Biochemist: The target is a YlxR domain-containing protein from Actinomycetes, possibly just one domain of it, and the binder is an antibody Fv.

Target sequence: MTSSGSGTAPTPERTCVGCRTRASKGELLRLVLDGDMVRPDPRGNRPGRGAYIHFDLRCLQAAERRRAWSRAFRESRRVDASPVADHLAALGRV

Starting design: VH: QVQLVQSGAEVKKPGSSVKVSCKASGGTFTEYFTHWVRQAPGQGLEWIGRIQPEKGNTNYNQKFKGRATITADKSTSTAYMELSSLRSEDTAVYYCARESEMPGSGLAYWGQGTLVTVSS VL: QIQLTQSPSSLSASVGDRVTITCSASSSIYDLYWYQQKPGKAPKAWIYQNDKLQSGVPSRFSGSGSGTDYTLTISSLQPEDFATYYCQQDDYAPGTFGGGTKVEIK

Predicted starting complex, target first:
């Protein structure tokens, strides 16, 4: 059976680290740890372990409350997710 | 330090049900999916389903839909898998496994397994 | 449902040999996982996302592949590597395992 859609395979599921629900990877923003920073990777091409989050500040806030970064990236040191907040805010301006 | 401890072995008759428990300790229970996987004697691993305890979201392998029920009790950090209408082919070791805290890193924590033997 | 076909189903090799086992998916996937299981024990996570070793896994193990064809390689087999190896995908529900490859040491 060939793909019947636009010629693209269905996207796989990933788990949002904020709300902990599964969604299509295309509906989620990939995040990577770069030094002490959690950075958005909207093109999916940065090296490192990927985490995923909805394009929704509520999911970012949930991740922060649950201290999801240290668990998702297995880091005991403080990490700064302000780049993710900045990215989501920038999307709201456009 | 996450540990999963399962209930003991069971011997069941065809047509009955079994409920296996999986108690988690040493880490957070509610935020991560707990999976159930079985292994018939001399055979490979077979995925049954999963639950995310915080929201109660479940997914099942279609082979077991209608017979398997996965639940969780957040107050005791315990997941359950119940399999009904048992047949001899359901004889297997049943494992619970919890996903890693690192996304995309697989099933990091496994219980010791529960042998369920179905015989008349 | 994605079916994963492992080959061979079993093999015997000598200490020091290079061992390669394969996992073929019925359709394209993105991330393949490997588990090691010794007799009487639960599986252990071994390789994740095709080629990344879990913590504590010896460097003689490697994974490779993309699309439908994946491999696990042991560059120099050791006695403690006697086990059954399972591949697994969770890109598409339901998550599925391969049938396993039993590695025995001569």
């Amino acid at each position: 059976m060939t793909s019947s859609g636009s010629g693209t395979a269905p996207t796989p599921e990933r788990t949002c680290v904020g709300c902990r629900t599964r969604a299509s990877k295309g509906e989620l923003l990939r995040l990577v740890l770069d030094g002490d920073m959690v950075r958005p990777d909207p093109r999916g091409n940065r090296p490192g372990r990927g985490a995923y989050i909805h394009f929704d500040l509520r999911c970012l806030q949930a991740a922060e409350r649950r201290r999801a970064w240290s668990r998702a990236f297995r880091e005991s040191r403080r990490v700064d997710a302000s780049p993710v907040a900045d990215h989501l805010a920038a999307l709201g301006r456009v | 330090q996450v540990q999963l401890v399962q209930s003991g072995a069971e011997v069941k008759k065809p047509g009955s049900s079994v409920k296996v428990s999986c108690k988690a300790s040493g880490g957070t229970f509610t935020e991560y999916f707990t999976h159930w996987v079985r292994q018939a004697p001399g055979q490979g691993l077979e995925w049954i389903g999963r639950i995310q305890p915080e929201k109660g979201n479940t997914n099942y392998n279609q082979k077991f839909k209608g017979r398997a029920t996965i639940t969780a009790d957040k107050s005791t950090s315990t997941a359950y898998m119940e399999l009904s209408s048992l047949r001899s082919e359901d004889t297997a070791v049943y494992y619970c496994a919890r996903e890693s805290e690192m996304p995309g890193s697989g099933l990091a924590y496994w219980g010791q397994g529960t042998l369920v033997t179905v015989s008349s | 449902q994605i079916q994963l076909t492992q080959s061979p189903s079993s093999l015997s090799a000598s200490v020091g040999d290079r061992v390669t086992i394969t996992c073929s998916a019925s359709s394209s996937i993105y991330d393949l996982y490997w588990y090691q299981q010794k007799p009487g024990k639960a599986p252990k996570a071994w390789i994740y996302q095709n080629d990344k070793l879990q913590s504590g896994v010896p460097s003689r193990f490697s994974g490779s592949g993309s699309g439908t064809d994946y491999t696990l390689t042991i560059s120099s087999l050791q006695p403690e590597d006697f086990a059954t190896y399972y591949c697994q995908q969770d890109d598409y529900a339901p998550g599925t395992f391969g049938g396993g490859t039993k590695v025995e040491i001569k």

How does this design sit on the target?

Structural biologist: The structures and binding changes all come from computational prediction, with nothing measured in a lab. Antibody residues carry H: or L: for the heavy or light chain, target residues have no prefix, and numbering is sequential along each chain.

The antibody faces an arginine-rich surface. H:Glu31, H:Glu54 and H:Glu99 form salt bridges with Arg71, Arg66 and Arg20, respectively. L:Asp31 and L:Asp91 pair with Arg14, and L:Asp90 with Arg22, while H:Arg50 meets the acidic Glu13. L:Tyr30 and L:Tyr92 rest against Pro12. Each round compares a mutation with the baseline, the best design so far.

Biochemist: Is H:p.Pro103Glu beneficial, detrimental or neutral?

Structural biologist: Detrimental, by prediction. This CDR-H3 proline lies against Ala72, and the variant cannot be placed reliably. Glutamate may loosen the loop while putting charge beside a nonpolar residue.

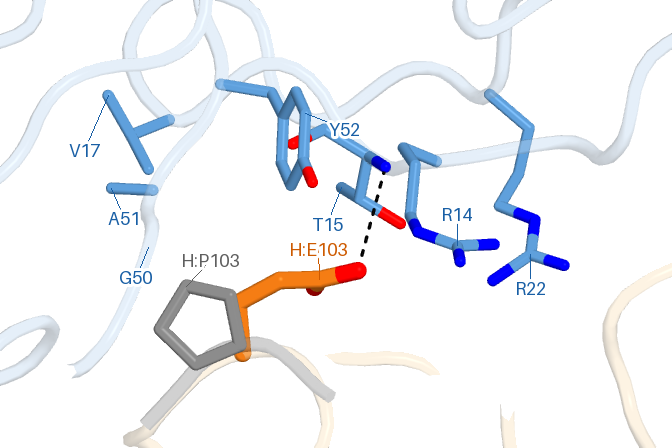
H:p.Pro103Glu, with the old side chain in gray, the new one in orange, and target residues including Thr15, Val17 and Ala51 in blue. These views use one predicted model apiece and draw its polar contacts as dashes; the text follows the consensus of the predictions, so the two can differ.

Biochemist: Gain, loss or no change from H:p.Tyr32Ser?

Structural biologist: A predicted loss. The CDR-H1 tyrosine leans on Arg20 and hydrogen-bonds to Arg71. The variant's pose is uncertain, but serine is probably too short to do both jobs.

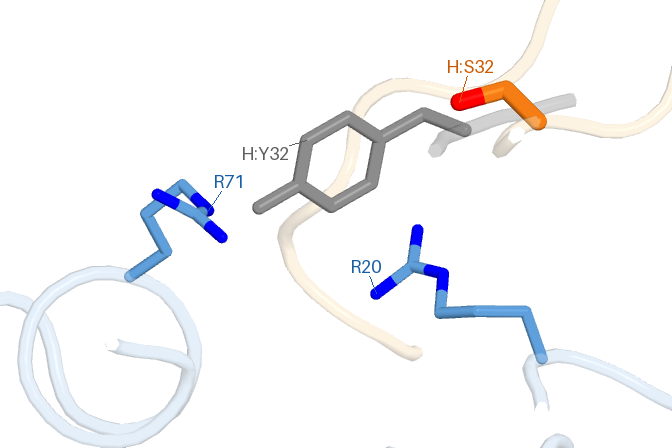
H:p.Tyr32Ser with Arg20 and Arg71.

Biochemist: What would you expect from H:p.Lys55Phe?

Structural biologist: Expect much weaker binding. The CDR-H2 lysine touches Thr21. A rigid ring may not fit where that flexible chain does, though without a dependable structure the size of the drop is unexplained.

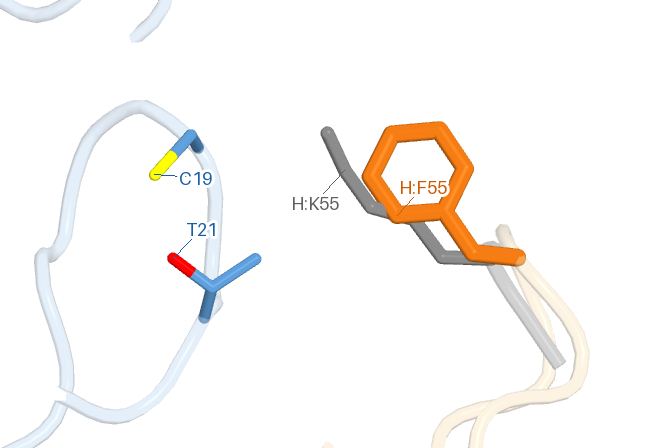
H:p.Lys55Phe laid onto the earlier design's pose, with Cys19 and Thr21.

Biochemist: Which label fits L:p.Ala93Phe?

Structural biologist: Detrimental, as modelled. This CDR-L3 alanine only grazes Glu13. Phenylalanine yields no trustworthy pose, so I can only infer that a large nonpolar ring sits badly beside that carboxylate.

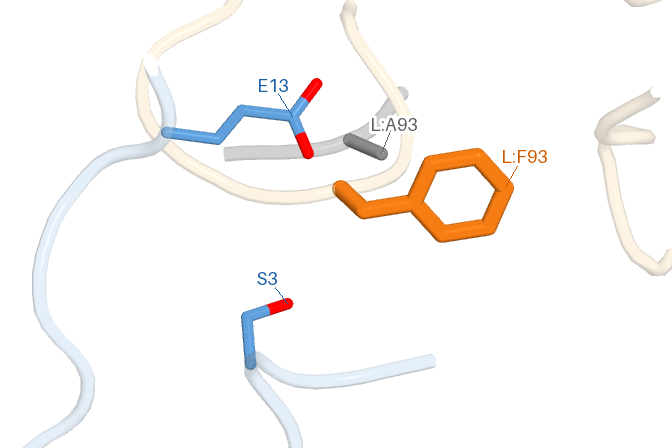
L:p.Ala93Phe with Ser3 and Glu13.

Biochemist: Does L:p.Tyr30Ile bring a gain, a loss or no change?

Structural biologist: A computed loss. The CDR-L1 tyrosine lies on Pro12, a common pairing of aromatic ring and proline. Branched isoleucine may cover it less well, although its placement is unclear.

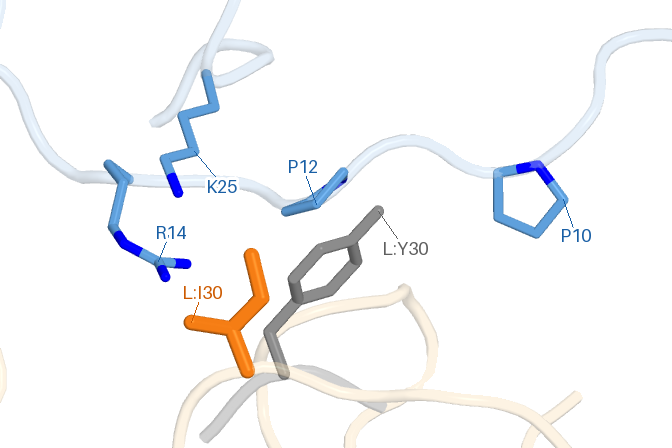
L:p.Tyr30Ile with Pro10, Pro12, Arg14 and Lys25.

Biochemist: What should I expect with H:p.Gln52Arg?

Structural biologist: Expect far weaker binding, leaving the starting design as the baseline. The CDR-H2 glutamine hydrogen-bonds to the Arg20 backbone. The variant has no reliable pose, but a longer, positive side chain could be both crowded and repelled there.

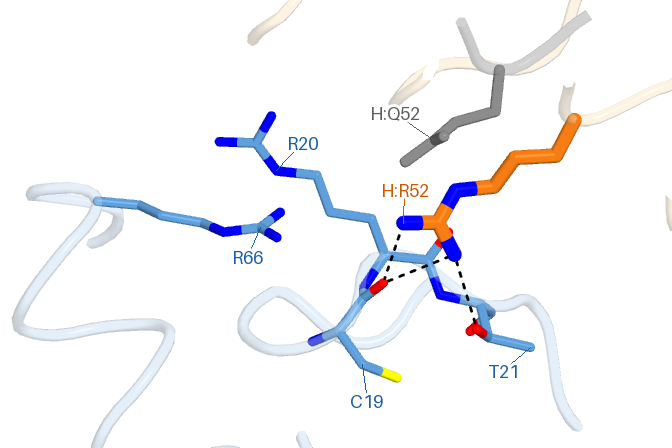
H:p.Gln52Arg with Cys19, Arg20, Thr21 and Arg66.

Biochemist: How would you label L:p.Ala93Thr?

Structural biologist: Beneficial in the prediction, and it becomes the baseline. Where alanine hardly reaches Glu13, threonine hydrogen-bonds to it, suggesting that a small hydroxyl side chain supplies what phenylalanine cannot. Elsewhere, H:Gln52 settles against Arg20 and H:Ser105 gains a hydrogen bond to Arg49, which may also help.

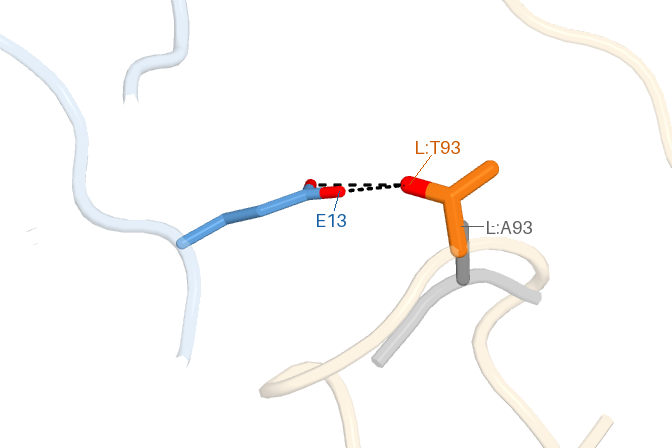
L:p.Ala93Thr with Glu13.

Biochemist: Gain, loss or no change from L:p.Tyr30Trp?

Structural biologist: Essentially no predicted change, so tyrosine stays. Tryptophan preserves the packing against Pro12 and extends to Lys25, but simply touching that lysine seems to add little.

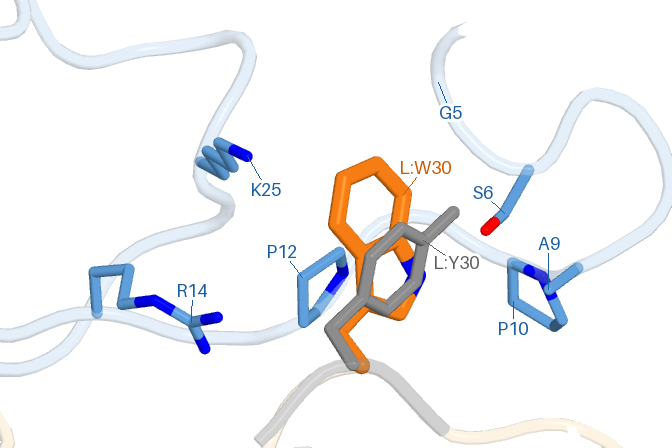
L:p.Tyr30Trp with target residues including Pro12, Arg14 and Lys25.

Biochemist: What would you expect from H:p.Tyr32Ser on this baseline?

Structural biologist: Expect weaker binding again. Serine gives up tyrosine's hydrogen bond to Arg71 and only brushes Arg20. H:Glu101 and H:Met102 make new contacts with Arg71, but H:Lys55 leaves Cys19 and H:Ser105 loses its bond to Arg49. The rearrangement apparently fails to replace the tyrosine.

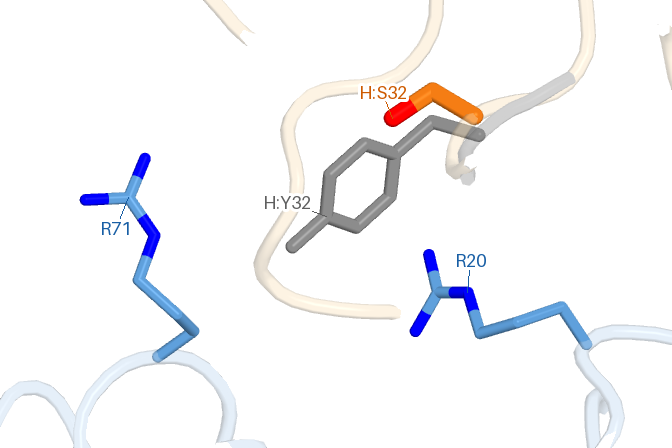
H:p.Tyr32Ser with Arg20 and Arg71.

Biochemist: Is L:p.Tyr30Glu beneficial, detrimental or neutral?

Structural biologist: Beneficial, as computed, and it joins L:Thr93 in the baseline. Glutamate retains tyrosine's contact with Pro12 and adds salt bridges to Arg14 and Lys25, while L:Tyr92 picks up Thr11. Its methylenes can provide packing while its carboxylate answers the positive charges, which probably explains its advantage over isoleucine and the aromatics.

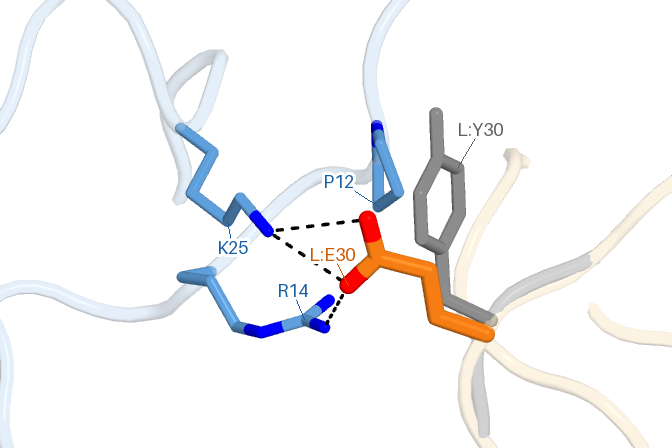
L:p.Tyr30Glu with Pro12, Arg14 and Lys25.

Biochemist: Is H:p.Gln52Asp a gain, a loss or neither?

Structural biologist: A large predicted loss. Glutamine rests against Arg20 in this baseline, and aspartate forms a salt bridge with it, so the contacts do not explain the drop. Since arginine also fares badly, the site may need glutamine's neutrality or shape. A salt bridge does not always repay the cost of stripping water from its charges.

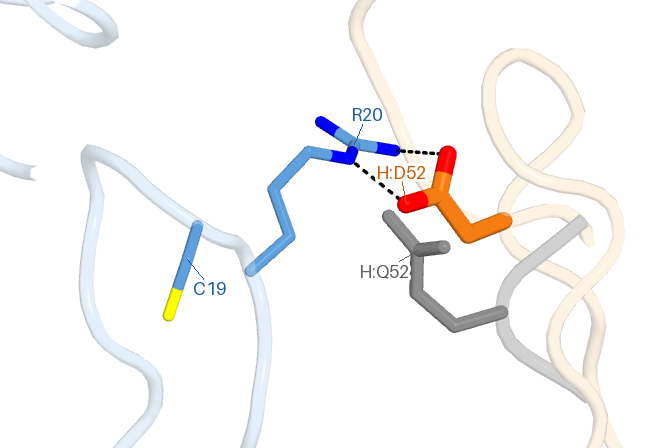
H:p.Gln52Asp with Cys19 and Arg20.

Biochemist: What do you expect of H:p.Phe33Trp?

Structural biologist: Expect stronger binding, probably, and this mutation enters the baseline too. Both CDR-H1 rings lie against Arg22, but tryptophan also hydrogen-bonds to the Arg20 backbone. Its indole NH, a donor that phenylalanine lacks, is the likely advantage.

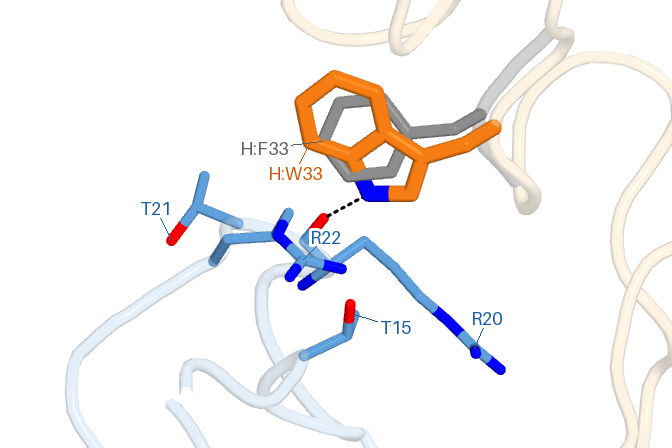
H:p.Phe33Trp with Thr15, Arg20, Thr21 and Arg22.

Biochemist: Which label goes to H:p.Glu31Asp?

Structural biologist: Neutral, by prediction, so glutamate remains. Either acid at this CDR-H1 position makes a backbone hydrogen bond to Arg20 and pairs with Arg71. Aspartate turns the packing against Arg66 into a salt bridge without evident benefit, so both lengths seem acceptable.

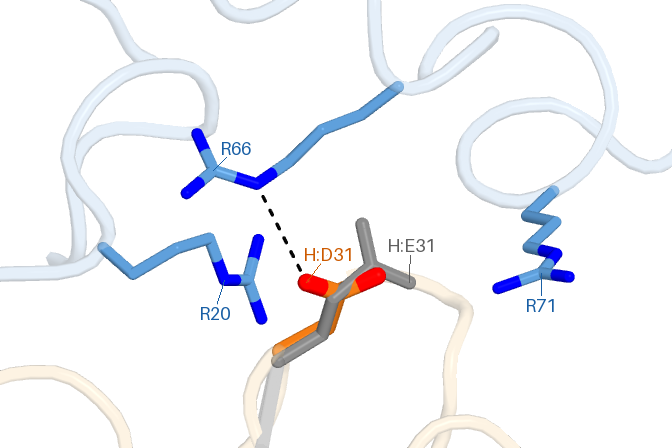
H:p.Glu31Asp with Arg20, Arg66 and Arg71.

Biochemist: Gain, loss or no change from L:p.Asp90Arg?

Structural biologist: A modelled loss. This CDR-L3 residue keeps its backbone hydrogen bond to Arg22, but the salt bridge gives way to positive charges sitting close together. Exchanging attraction for repulsion plausibly accounts for the result.

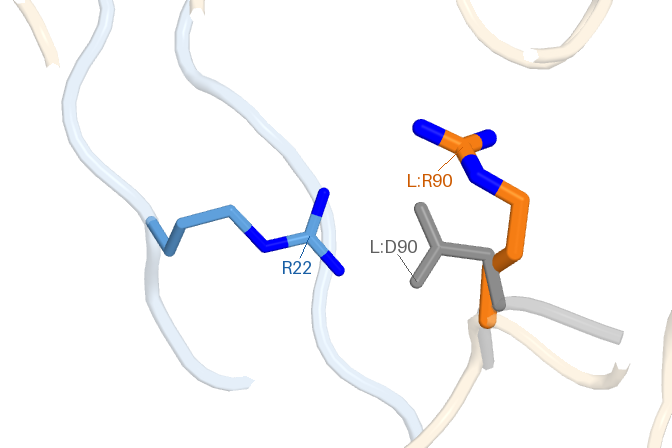
L:p.Asp90Arg with Arg22.

Biochemist: What would you expect if H:p.Glu101Trp were applied?

Structural biologist: Expect weaker binding. The CDR-H3 glutamate rests on Arg71, whereas tryptophan spreads across Arg20, Ala68, Arg71 and Ala72 and adds a backbone hydrogen bond to Arg20. However, H:Tyr32 comes off Arg20, and H:Pro103 trades Ala51 and Ala72 for Thr15. The bulky ring seems to win contacts at its neighbours' expense.

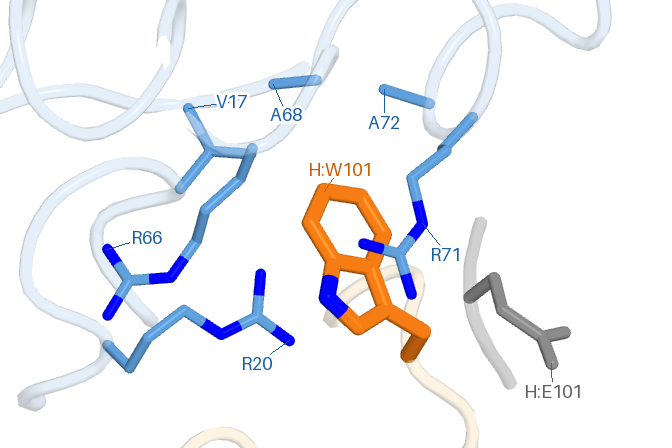
H:p.Glu101Trp with target residues including Arg20, Ala68, Arg71 and Ala72.

Biochemist: Would you call L:p.Asp91Val beneficial, detrimental or neutral?

Structural biologist: Strongly detrimental in the prediction. Valine maintains this CDR-L3 position's packing against Pro12 and its backbone-to-backbone hydrogen bond with Glu13, but loses the salt bridge to Arg14. That pairing appears important, since a new bridge from H:Glu31 to Arg20 does not compensate.

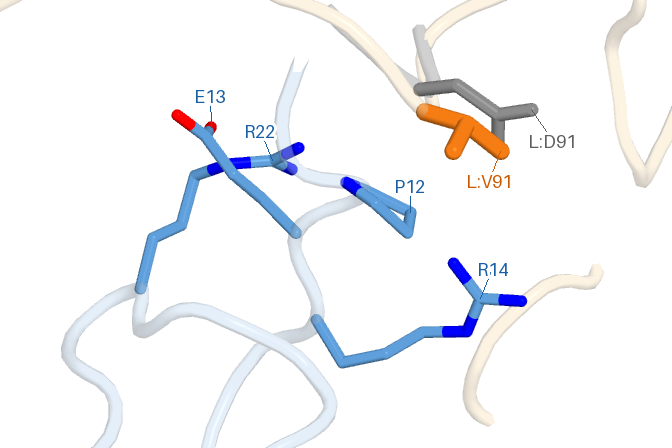
L:p.Asp91Val with Pro12, Glu13, Arg14 and Arg22.

Biochemist: Does L:p.Tyr92Ile give a gain, a loss or no change?

Structural biologist: No appreciable computed change, and the baseline keeps tyrosine. This CDR-L3 ring lies along Pro10, Thr11 and Pro12, with a hydrogen bond to the Pro10 backbone. Isoleucine only touches Pro10, suggesting that the other contacts contribute less than their extent implies.

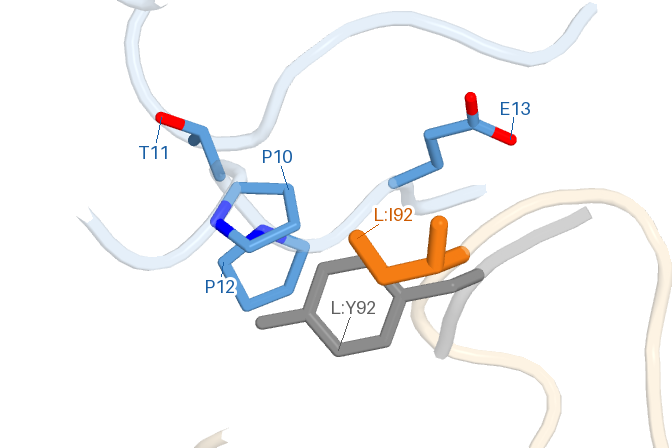
L:p.Tyr92Ile with Pro10, Thr11, Pro12 and Glu13.

Biochemist: What should I expect from L:p.Thr93Gly?

Structural biologist: Expect weaker binding, so threonine stays. Glycine loses the hydrogen bond to Glu13 and has no consistent contact with the target, although H:Glu31 gains packing against Arg20. Together with alanine and phenylalanine, this points to the value of a compact hydrogen-bond donor here.

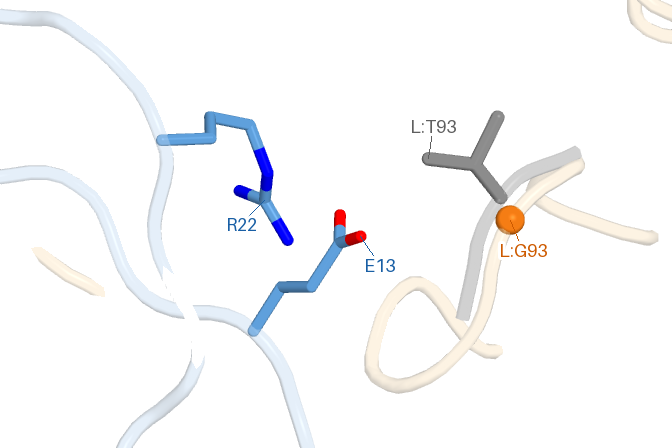
L:p.Thr93Gly with Glu13 and Arg22.

Biochemist: Which design comes out best overall?

Structural biologist: The one carrying L:p.Ala93Thr, L:p.Tyr30Glu and H:p.Phe33Trp. It ranks far above the start in predicted binding, and its interface is modelled with confidence.

Its sequence is: VH: QVQLVQSGAEVKKPGSSVKVSCKASGGTFTEYWTHWVRQAPGQGLEWIGRIQPEKGNTNYNQKFKGRATITADKSTSTAYMELSSLRSEDTAVYYCARESEMPGSGLAYWGQGTLVTVSS VL: QIQLTQSPSSLSASVGDRVTITCSASSSIEDLYWYQQKPGKAPKAWIYQNDKLQSGVPSRFSGSGSGTDYTLTISSLQPEDFATYYCQQDDYTPGTFGGGTKVEIK

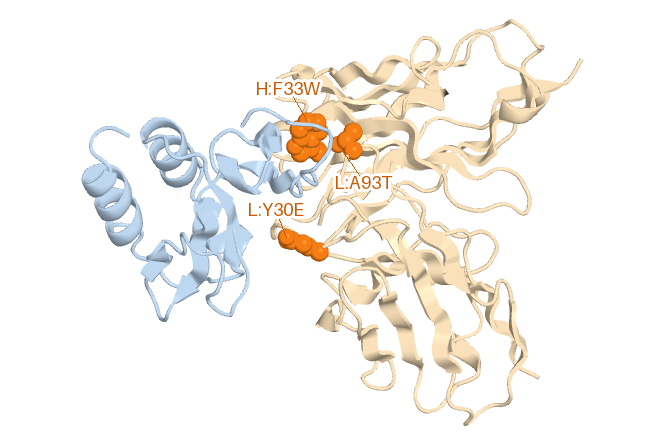
The whole final complex, with the target in pale blue, the binder in pale orange and the side chains that differ from the start as orange spheres.

Biochemist: So what does this target want from a binder?

Structural biologist: The predictions favor acids at particular places on its basic surface: L:Glu30 between Arg14 and Lys25, L:Asp90 at Arg22, and especially L:Asp91 at Arg14. H:Glu31 faces Arg71 and can be either acid. They also favor aromatics that can hydrogen-bond, with H:Tyr32 reaching Arg71 and H:Trp33 resting on Arg22 while bonding to the Arg20 backbone. Glu13 is best served by the small hydroxyl side chain of L:Thr93, and the patch at Ala51 and Ala72 by the compact, nonpolar H:Pro103. L:Tyr92 seems more forgiving, since isoleucine does about as well.

They argue against either charge in place of H:Gln52, a positive charge in place of L:Asp90, and bulky rings in place of H:Lys55, H:Glu101 or L:Thr93. Trimming H:Tyr32 or L:Thr93 is also unfavorable. Extra contacts alone are a poor guide, even when they are salt bridges. The mutations these predictions favor add a well-matched polar interaction while preserving the packing already there.